The target was uncharacterized protein aq_532 from Aquifex aeolicus.

Target sequence: SDYLLRAESLFSQLKDANAKEETPYLYGKVKGYYEAIKLYAVEYKEDRIKTLFTLMSKNTKKAVRGAYTEREPLTELITFEPRVYFEEYCDGIMDECFYEKHYEKEKFIELVDYFSLKRRVEFLRNHEGKYCAPFDFGMAEALFNAVSLELMQEKPDEKVLIALREKLEPILVMAEEKLRYAMKKELPCYRNRLSEHIGYWKP

Starting antibody Fv, numbered sequentially along each chain: VH: QVTLKESGPTLVKPTQTLTLTCTFSGFSLSTFGVGVAWIRQPPGKALEWLADISWDDDKDYYPALKNRLTITKDTSKNQVVLTMTNMDPVDTATYYCARIEAYYDSQGPFDYWGQGTLVTVSS VL: EIVLTQSPDFQSVTPKEKVTITCRASQSIGNYIHWYQQKPDQYPKLLIKIASESTSGVPSRFSGSGSGTDFTLTINSLEAEDAATYYCQQSYWLPWTFGQGTKVEIK

The predicted pose of the binder on its target:
């Protein structure tokens, strides 16, 4: 589609800025949005493609700017916040009542194991994932955002959710493995940033 | 219907600070992907982009003027404000605000323009 | 900074004839070029976006083409109302820049 051609041209900007080397987290995030766009292009879901392209374009601009300023900020994390309700369940034999917690769109949440994905992405985001596994973390974060956006739809597409989950899992595992290794070996990406994380930003 | 309108002083003395307000209707900066830019045009000369601000409060400035420019927004009032310090006669120009098309963020075209306001910098 | 050089600076053209305006970028900008029309004492109006995409309300006689460094705006049958200055603008690489303009007049 027209958006795939436009998406391809954004990589020219990234190449000119040497973004893969200078801003690998944002480069990964742009790549993740591109992979999500390709999944939606198969289904001709133009509204979803337009949203993802806007995010892709925004992160491309930040990657290019970051390459010149030697700064690479964390960018958007999009989370789906389902409404919660409680279902009362009473055991007639024991004459006791229990509360069972339920979520809107529960079957879609379960289909992709959404709360686990959310916790894993947030862990990377809060614990030096950008520094220790920038490309994989960025790509995982974008694919996670695509999952969140799909869950926000009135009628989420199971086929797309499965495809996004399948693409996301190996990338997320790789980011987690790189971070775990960096923590165990106290690599500079983790060790140096730990002191910055713990207190250097608060006088 | 999308409209934008610039307001502010039309005469400014050298060294003074210019503050321009863009008030718009027919869209909101809470809309995903939308931005607003300021562009100026000296009399008889080409257009010159100055700054823009996006729905997510991301901002970019023309590098040579970065230390003189500040762009802010008030989404609830549908307003974007440009402040330019230390005005000089060479800054005499028509100042426009314009919308950046939603699906391109600040990399998109300027699809709707205000009528412009001439700002003269003179003793 | 990406410099956009338009050619010609000025054209005087007989009605109904074809007008061709070129814009050359100092480096490749993909297709991130946009074209604006500015009539005397008026604000600019977007004509063509992303090298070749027409915008709503723009007459079909206006078209754009090109990629990389060389771009063209074409008016295939000039009307009197098309007398204006035309600008190209790139959104590939900060800072965003405009060409110097091409003034088109009716002969």
């Amino acid at each position: 589609s027209d958006y795939l051609l436009r998406a391809e041209s954004l990589f020219s900007q990234l190449k000119d800025a040497n973004a893969k080397e200078e801003t690998p987290y944002l480069y990964g995030k742009v790549k993740g949005y591109y992979e999500a766009i390709k999944l939606y292009a198969v289904e001709y879901k133009e509204d979803r493609i337009k949203t993802l392209f806007t995010l892709m374009s925004k992160n491309t601009k930040k990657a290019v700017r970051g390459a010149y300023t030697e700064r690479e900020p964390l960018t958007e994390l999009i989370t789906f916040e389902p409404r919660v309700y409680f279902e009362e369940y009473c055991d007639g034999i024991m004459d006791e009542c229990f509360y069972e917690k339920h979520y809107e769109k529960e079957k879609f949440i379960e289909l992709v194991d959404y709360f686990s994905l959310k916790r894993r992405v947030e862990f990377l985001r809060n614990h030096e994932g950008k520094y220790c596994a920038p490309f994989d973390f960025g790509m995982a974060e974008a694919l996670f955002n695509a999952v969140s956006l799909e869950l926000m739809q009135e009628k989420p597409d199971e086929k797309v959710l499965i495809a996004l989950r399948e693409k996301l899992e190996p990338i997320l595992v790789m980011a987690e493995e790189k971070l775990r290794y960096a923590m165990k070996k106290e690599l500079p990406c983790y060790r140096n940033r730990l002191s910055e994380h713990i207190g250097y930003w608060k006088p | 219907q999308v409209t934008l309108k610039e307001s502010g002083p039309t005469l400014v003395k050298p060294t003074q600070t210019l503050t321009l307000t863009c008030t718009f209707s027919g869209f909101s900066l809470s809309t995903f992907g939308v931005g607003v830019a300021w562009i100026r045009q000296p009399p008889g000369k080409a257009l010159e982009w100055l700054a823009d601000i996006s729905w997510d409060d991301d901002k970019d400035y023309y590098p040579a003027l970065k230390n003189r420019l500040t762009i802010t927004k008030d989404t609830s009032k549908n307003q974007v404000v440009l402040t330019m310090t230390n005005m000089d006669p060479v800054d005499t120009a028509t100042y426009y605000c314009a919308r950046i098309e939603a699906y391109y963020d600040s990399q998109g075209p300027f699809d709707y323009w205000g009528q412009g306001t001439l700002v003269t910098v003179s003793s | 900074e990406i410099v956009l050089t338009q050619s010609p600076d000025f054209q005087s053209v007989t009605p109904k004839e074809k007008v061709t305006i070129t814009c050359r970028a100092s480096q490749s900008i993909g297709n991130y070029i946009h074209w604006y029309q500015q009539k005397p004492d008026q604000y600019p109006k977007l004509l063509i976006k992303i090298a070749s995409e027409s915008t709503s309300g723009v007459p079909s006689r206006f078209s754009g083409s090109g990629s990389g460094t060389d771009f063209t705006l074409t008016i295939n049958s000039l009307e009197a109302e098309d007398a204006a200055t035309y600008y190209c603008q790139q959104s590939y690489w900060l800072p965003w820049t405009f060409g110097q303009g091409t003034k088109v007049e009716i002969k």

All structures and binding outcomes described here were computed, not measured.

## Step 1: heavy-chain 59, light-chain 93

After heavy-chain lysine 59 to glutamate and light-chain tryptophan 93 to tyrosine, predicted binding improved, and this variant became the current lead. Trp93 had rested against target Asp16, Ala17 and Val64. Tyr93 packed against target Gln13, Asp16 and Val64 and hydrogen-bonded to the backbone of Gln13 and Ala17, while light-chain Trp96 gained contact with target Lys61. Position 59 only grazed target Arg65 with either residue. The tyrosine looked the likelier contributor, although the charge reversal may also have suited the basic surface nearby.

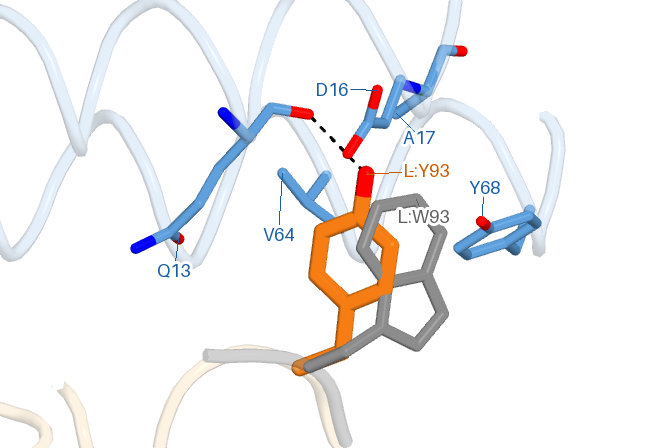
Light-chain tryptophan 93 (gray) to tyrosine (orange), with target Gln13, Asp16, Ala17 and Val64 in blue. Each close-up shows one of several predicted models, with close polar atoms joined by dashes; only those that persist from model to model count as bonds in the text.

## Step 2: light-chain 92 and 93

In the model, light-chain tyrosine 92 to glutamate and tyrosine 93 to tryptophan rendered the binder far less sticky than the current lead. Tyr92 had packed against target Gln13 and hydrogen-bonded to its backbone and to Asp16. The variant could not be placed reliably, so its contacts were unknown. Glutamate may have been repelled by target Asp16, and tryptophan lacked the hydroxyl of Tyr93.

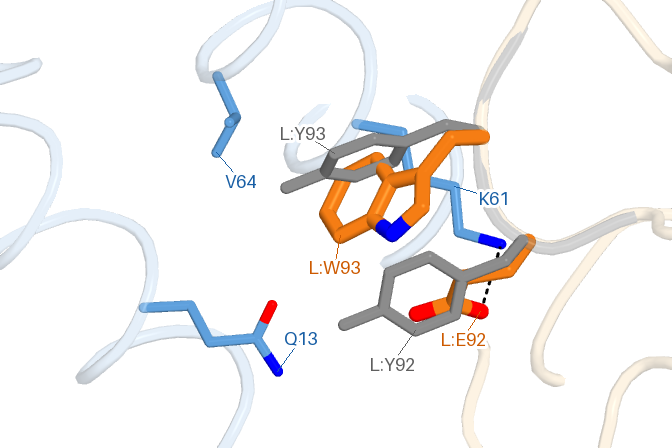
Light-chain tyrosine 92 to glutamate and tyrosine 93 to tryptophan near target Gln13, Lys61 and Val64, with the old binder overlaid on the new pose.

## Step 3: heavy-chain 60, light-chain 93

The binder with heavy-chain aspartate 60 to asparagine and light-chain tyrosine 93 to tryptophan was a much weaker predicted hit than the current lead. Asp60 had formed salt bridges with target Lys61 and Arg65, which a neutral amide cannot do. Losing that charge was a plausible cause, but the new pose was uncertain and position 93 had changed too.

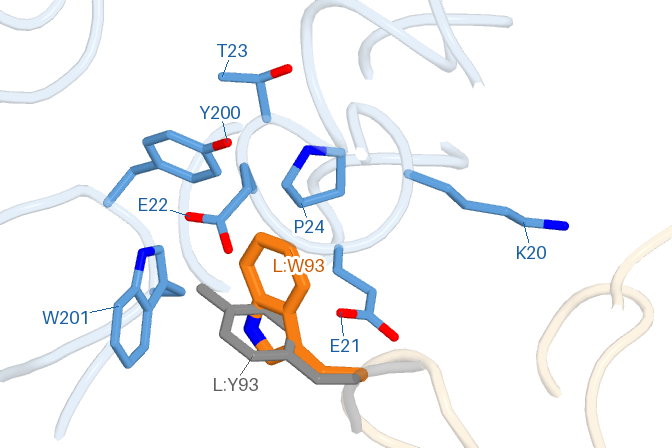
Light-chain tyrosine 93 to tryptophan near target Lys20, Glu21, Tyr200 and Trp201, with the old binder overlaid on the new pose.

## Step 4: heavy-chain 107, light-chain 93

Following heavy-chain glutamine 107 to lysine and light-chain tyrosine 93 to tryptophan, the complex was predicted to be far less stable than that of the current lead. Gln107 had lain against target Lys61, so a lysine there may have brought like charges together. No dependable structure emerged to check this, and the effect could not be separated from the loss of Tyr93.

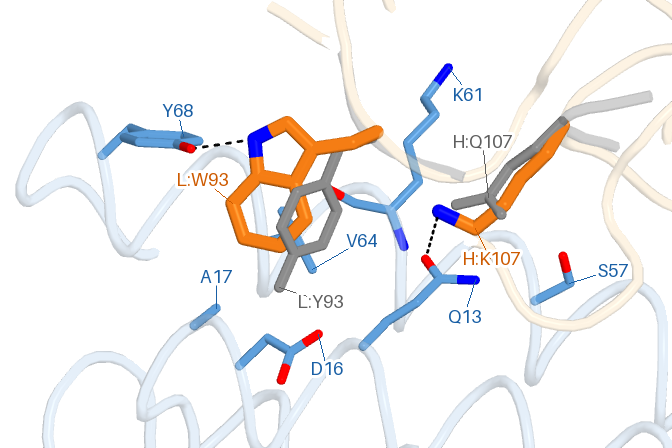
Heavy-chain glutamine 107 to lysine and light-chain tyrosine 93 to tryptophan, with target Gln13, Asp16, Ser57, Lys61 and Val64.

## Step 5: heavy-chain 105

Per the model, heavy-chain aspartate 105 to glutamate probably lowered affinity sharply, and the current lead stayed. Asp105 had only brushed target Phe53 and Ser57 in that lead, and the variant had no trustworthy pose. The contacts did not explain so large an effect from one extra methylene group with the charge unchanged.

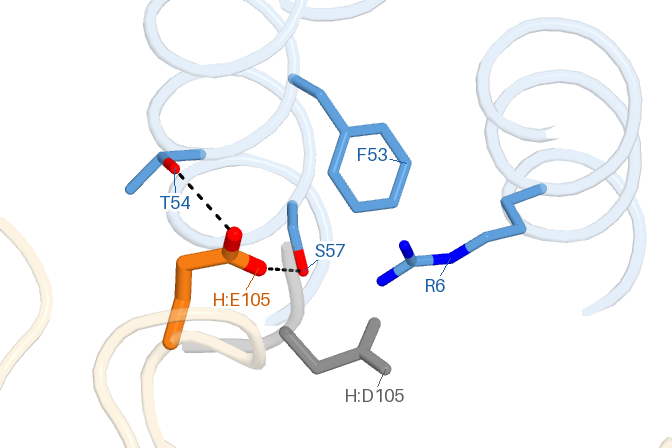
Heavy-chain aspartate 105 to glutamate, with target Arg6, Phe53, Thr54 and Ser57.

## Step 6: light-chain 92 and 93

Light-chain tyrosine 92 to threonine and tyrosine 93 to tryptophan made predicted binding much weaker than that of the current lead. The binding mode was unresolved, but threonine was probably too short to bridge target Gln13 and Asp16 as Tyr92 had. Steps 2, 3 and 4 had also restored Trp93, so that shared substitution may have contributed to all of these losses.

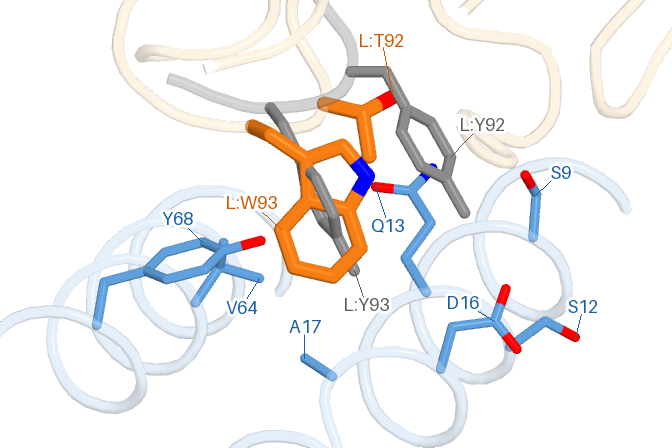
Light-chain tyrosine 92 to threonine and tyrosine 93 to tryptophan, with target Ser12, Gln13, Asp16 and Val64.

## Step 7: light-chain 50

After light-chain isoleucine 50 to phenylalanine, predicted binding improved greatly, and the substitution joined those from step 1 in the current lead. Ile50 had scarcely reached target Arg6, whereas Phe50 packed against it. A flat aromatic ring generally suits arginine better than a branched aliphatic group, which may explain the gain. The heavy chain also gained contacts: the Tyr104 backbone hydrogen-bonded to target Thr54, and Ser106 bonded to the backbone of that threonine and packed against target Ser57.

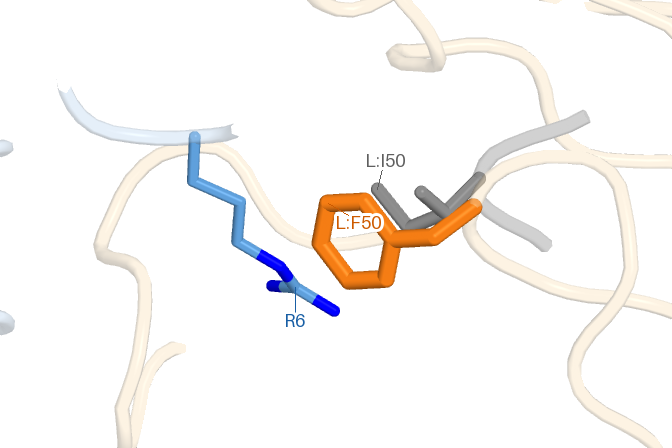
Light-chain isoleucine 50 to phenylalanine, with target Arg6.

## Step 8: heavy-chain 32 and 54

In the model, heavy-chain phenylalanine 32 to histidine and serine 54 to tryptophan left the binder far less sticky than the current lead. Phe32 had covered target Thr51, Thr54 and Leu55, and Ser54 had hydrogen-bonded to target Lys58. The variant's placement was too uncertain to assign contacts. Histidine may have been too polar for the first patch, or tryptophan may have fitted poorly beside the lysine.

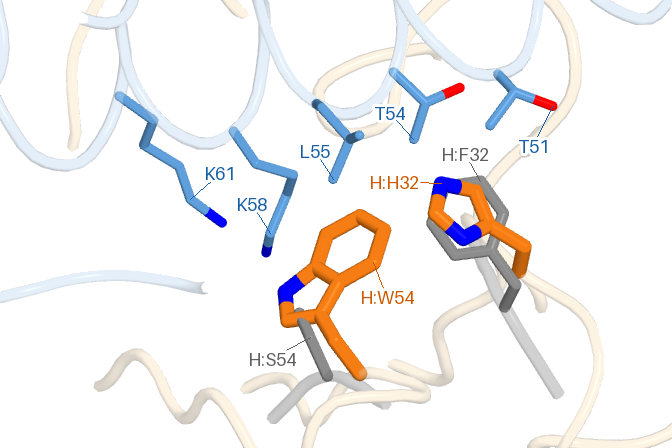
Heavy-chain phenylalanine 32 to histidine and serine 54 to tryptophan, with target Thr51, Thr54, Leu55, Lys58 and Lys61.

## Step 9: heavy-chain 54 and 105

The binder with heavy-chain serine 54 to histidine and aspartate 105 to tyrosine was a weaker predicted hit than the current lead. His54 lost the hydrogen bond to target Lys58 and found no consistent partner. Asp105, which by then formed a salt bridge with target Arg6 and packed against Phe53, gave way to a tyrosine lying against target Ser57, Lys58 and Lys61.

Heavy-chain Trp55 also lost its packing against target Thr54 and Lys58, and heavy-chain Asp56 its salt bridge with target Lys62. New contacts, including a hydrogen bond from light-chain Tyr32 to the target Arg6 backbone, apparently did not compensate.

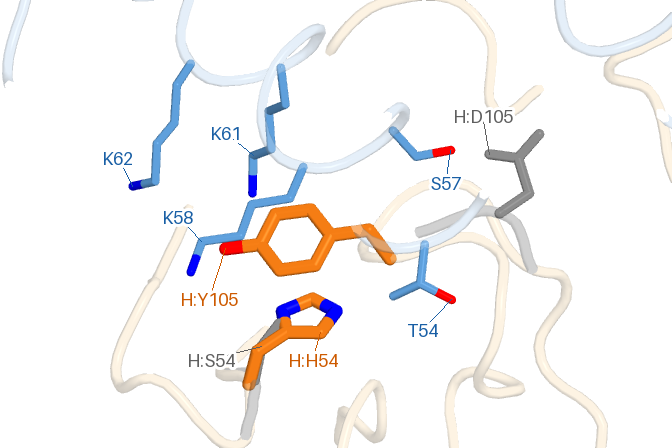
Heavy-chain serine 54 to histidine and aspartate 105 to tyrosine near target Ser57, Lys58 and Lys61, with the old binder overlaid on the new pose.

## Step 10: heavy-chain 32, light-chain 50

Following heavy-chain phenylalanine 32 to serine and light-chain phenylalanine 50 to tyrosine, the modelled complex was much less stable than that of the current lead. No reliable pose was found. Serine probably could not cover target Thr51, Thr54 and Leu55 as Phe32 had, though the added hydroxyl near target Arg6 could also have carried a cost.

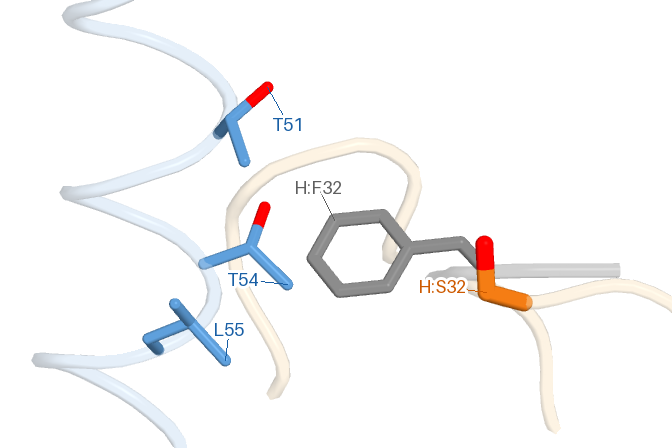
Heavy-chain phenylalanine 32 to serine, with target Thr51, Thr54 and Leu55.

## Step 11: heavy-chain 54 and 106

Per the model, heavy-chain serine 54 to tyrosine and serine 106 to alanine probably boosted affinity substantially, and both entered the current lead. Where Ser54 had hydrogen-bonded to target Lys58, Tyr54 packed against that lysine and hydrogen-bonded to target Lys61. A ring tipped with a hydroxyl may have offered a fit that histidine and tryptophan could not.

Ala106 gave up the serine's side-chain hydrogen bonds to target Ser57 and the Thr54 backbone, but kept its own backbone bond to Ser57 and its packing against Ser57 and Lys58. Heavy-chain Tyr104 gained a backbone-to-backbone hydrogen bond with target Thr54. Neither substitution was tested alone, so the credit could not be divided.

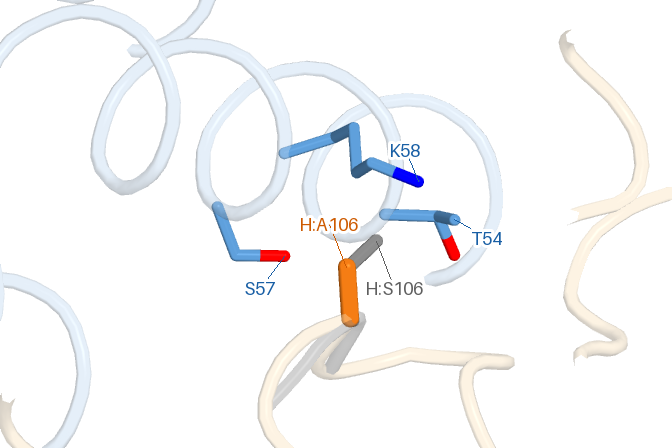
Heavy-chain serine 106 to alanine, with target Thr54, Ser57 and Lys58.

## Step 12: heavy-chain 32 and 107

Heavy-chain phenylalanine 32 to isoleucine and glutamine 107 to histidine made predicted binding far weaker than that of the current lead. The direct contacts did not show why: Ile32 still met target Thr51, Thr54 and Leu55, and His107 kept the hydrogen bond to target Gln13 and the packing against Lys61.

The cost may have arisen elsewhere in the heavy chain. Trp55 and the Tyr104 backbone each lost an interaction with target Thr54, and Asp58 lost its salt bridge with target Lys61, although Ala102, Tyr103 and Asp105 gained hydrogen bonds.

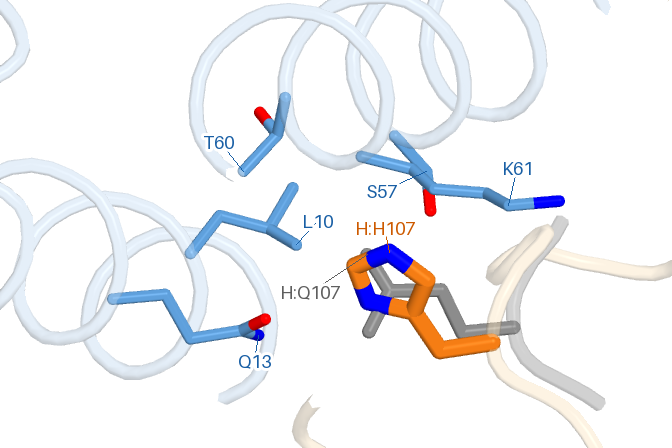
Heavy-chain glutamine 107 to histidine, with target Leu10, Gln13, Ser57 and Lys61.

## Step 13: heavy-chain 103, light-chain 92

After heavy-chain tyrosine 103 to asparagine and light-chain tyrosine 92 to asparagine, predicted binding deteriorated greatly relative to the current lead. Tyr103 had packed against target Lys50, whereas Asn103 merely skimmed target Thr54. Asn92 still lay against target Gln13 and hydrogen-bonded to it and to Ser9, but no longer bonded to Asp16 or the Gln13 backbone.

Among other shifts, heavy-chain Tyr104 lost its packing against target Phe53, and heavy-chain Asp52 gained a salt bridge with target Lys61. The new polar contacts seemed a poor exchange for the reach and surface of the rings.

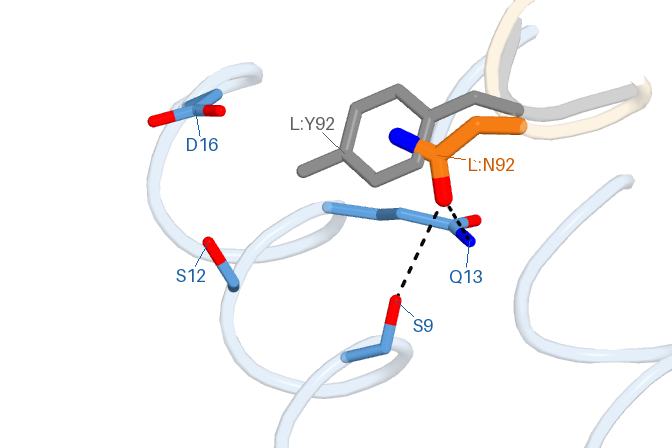
Light-chain tyrosine 92 to asparagine, with target Ser9, Ser12, Gln13 and Asp16.

## Step 14: heavy-chain 107, light-chain 92

In the model, heavy-chain glutamine 107 to tryptophan and light-chain tyrosine 92 to histidine rendered the binder much less sticky than the current lead. Both original residues had hydrogen-bonded to target Gln13, and the variant settled into no convincing pose. Tryptophan may have crowded the space between target Gln13 and Lys61, and histidine may have fallen short of target Asp16.

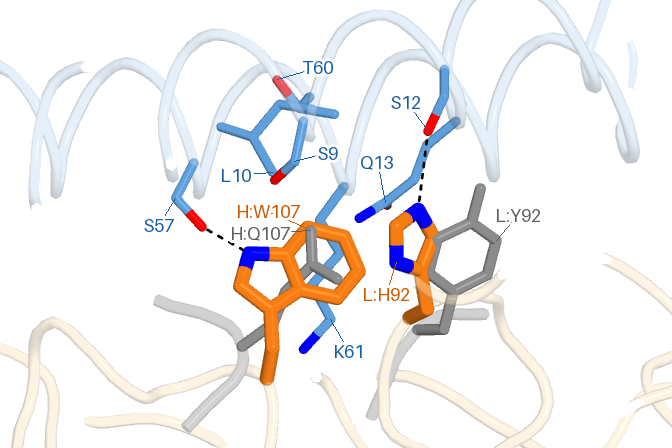
Heavy-chain glutamine 107 to tryptophan and light-chain tyrosine 92 to histidine, with target Ser9, Gln13, Ser57 and Lys61.

## The resulting design and the target's preferences

The best design came from step 11 and was predicted to bind far better than the start. It carried heavy-chain Tyr54, Glu59 and Ala106 with light-chain Phe50 and Tyr93.

Final sequence: VH: QVTLKESGPTLVKPTQTLTLTCTFSGFSLSTFGVGVAWIRQPPGKALEWLADIYWDDDEDYYPALKNRLTITKDTSKNQVVLTMTNMDPVDTATYYCARIEAYYDAQGPFDYWGQGTLVTVSS VL: EIVLTQSPDFQSVTPKEKVTITCRASQSIGNYIHWYQQKPDQYPKLLIKFASESTSGVPSRFSGSGSGTDFTLTINSLEAEDAATYYCQQSYYLPWTFGQGTKVEIK

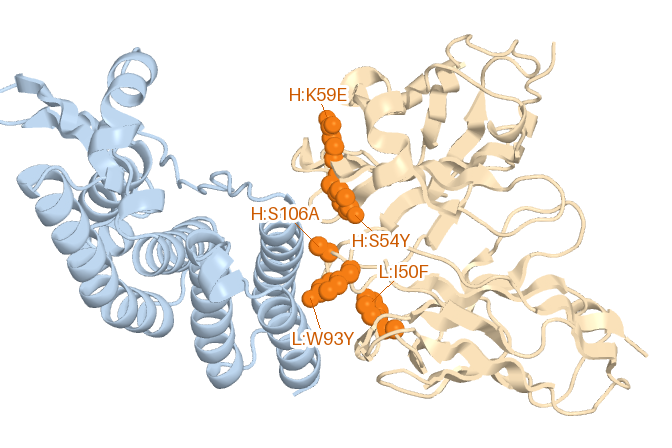
The final complex, with the target pale blue, the binder pale orange and side chains differing from the start as orange spheres.

The predictions favored acidic side chains at heavy-chain 56, 58 and 60, facing the basic patch of target Lys58, Lys61, Lys62 and Arg65, with heavy-chain Tyr54 and Trp55 packed alongside. Target Arg6 paired with heavy-chain Asp105 and light-chain Glu53. Phenylalanine was preferred to isoleucine at nearby light-chain 50, although it was not among the final model's main contacts.

Aromatic rings were favored elsewhere too: heavy-chain Phe32 over target Thr51, Thr54 and Leu55, heavy-chain Tyr103 and Tyr104 around target Lys50, and light-chain Tyr92 and Tyr93 bonded to the target Gln13 backbone. A small residue at heavy-chain 106 and glutamine at 107 completed the preferred fit.

The predictions disfavored lengthening heavy-chain Asp105 to glutamate. They also disfavored neutralizing heavy-chain Asp60, replacing heavy-chain Phe32, Tyr103 or Gln107, and replacing light-chain Tyr92 or Tyr93, though these cautions rested on paired substitutions.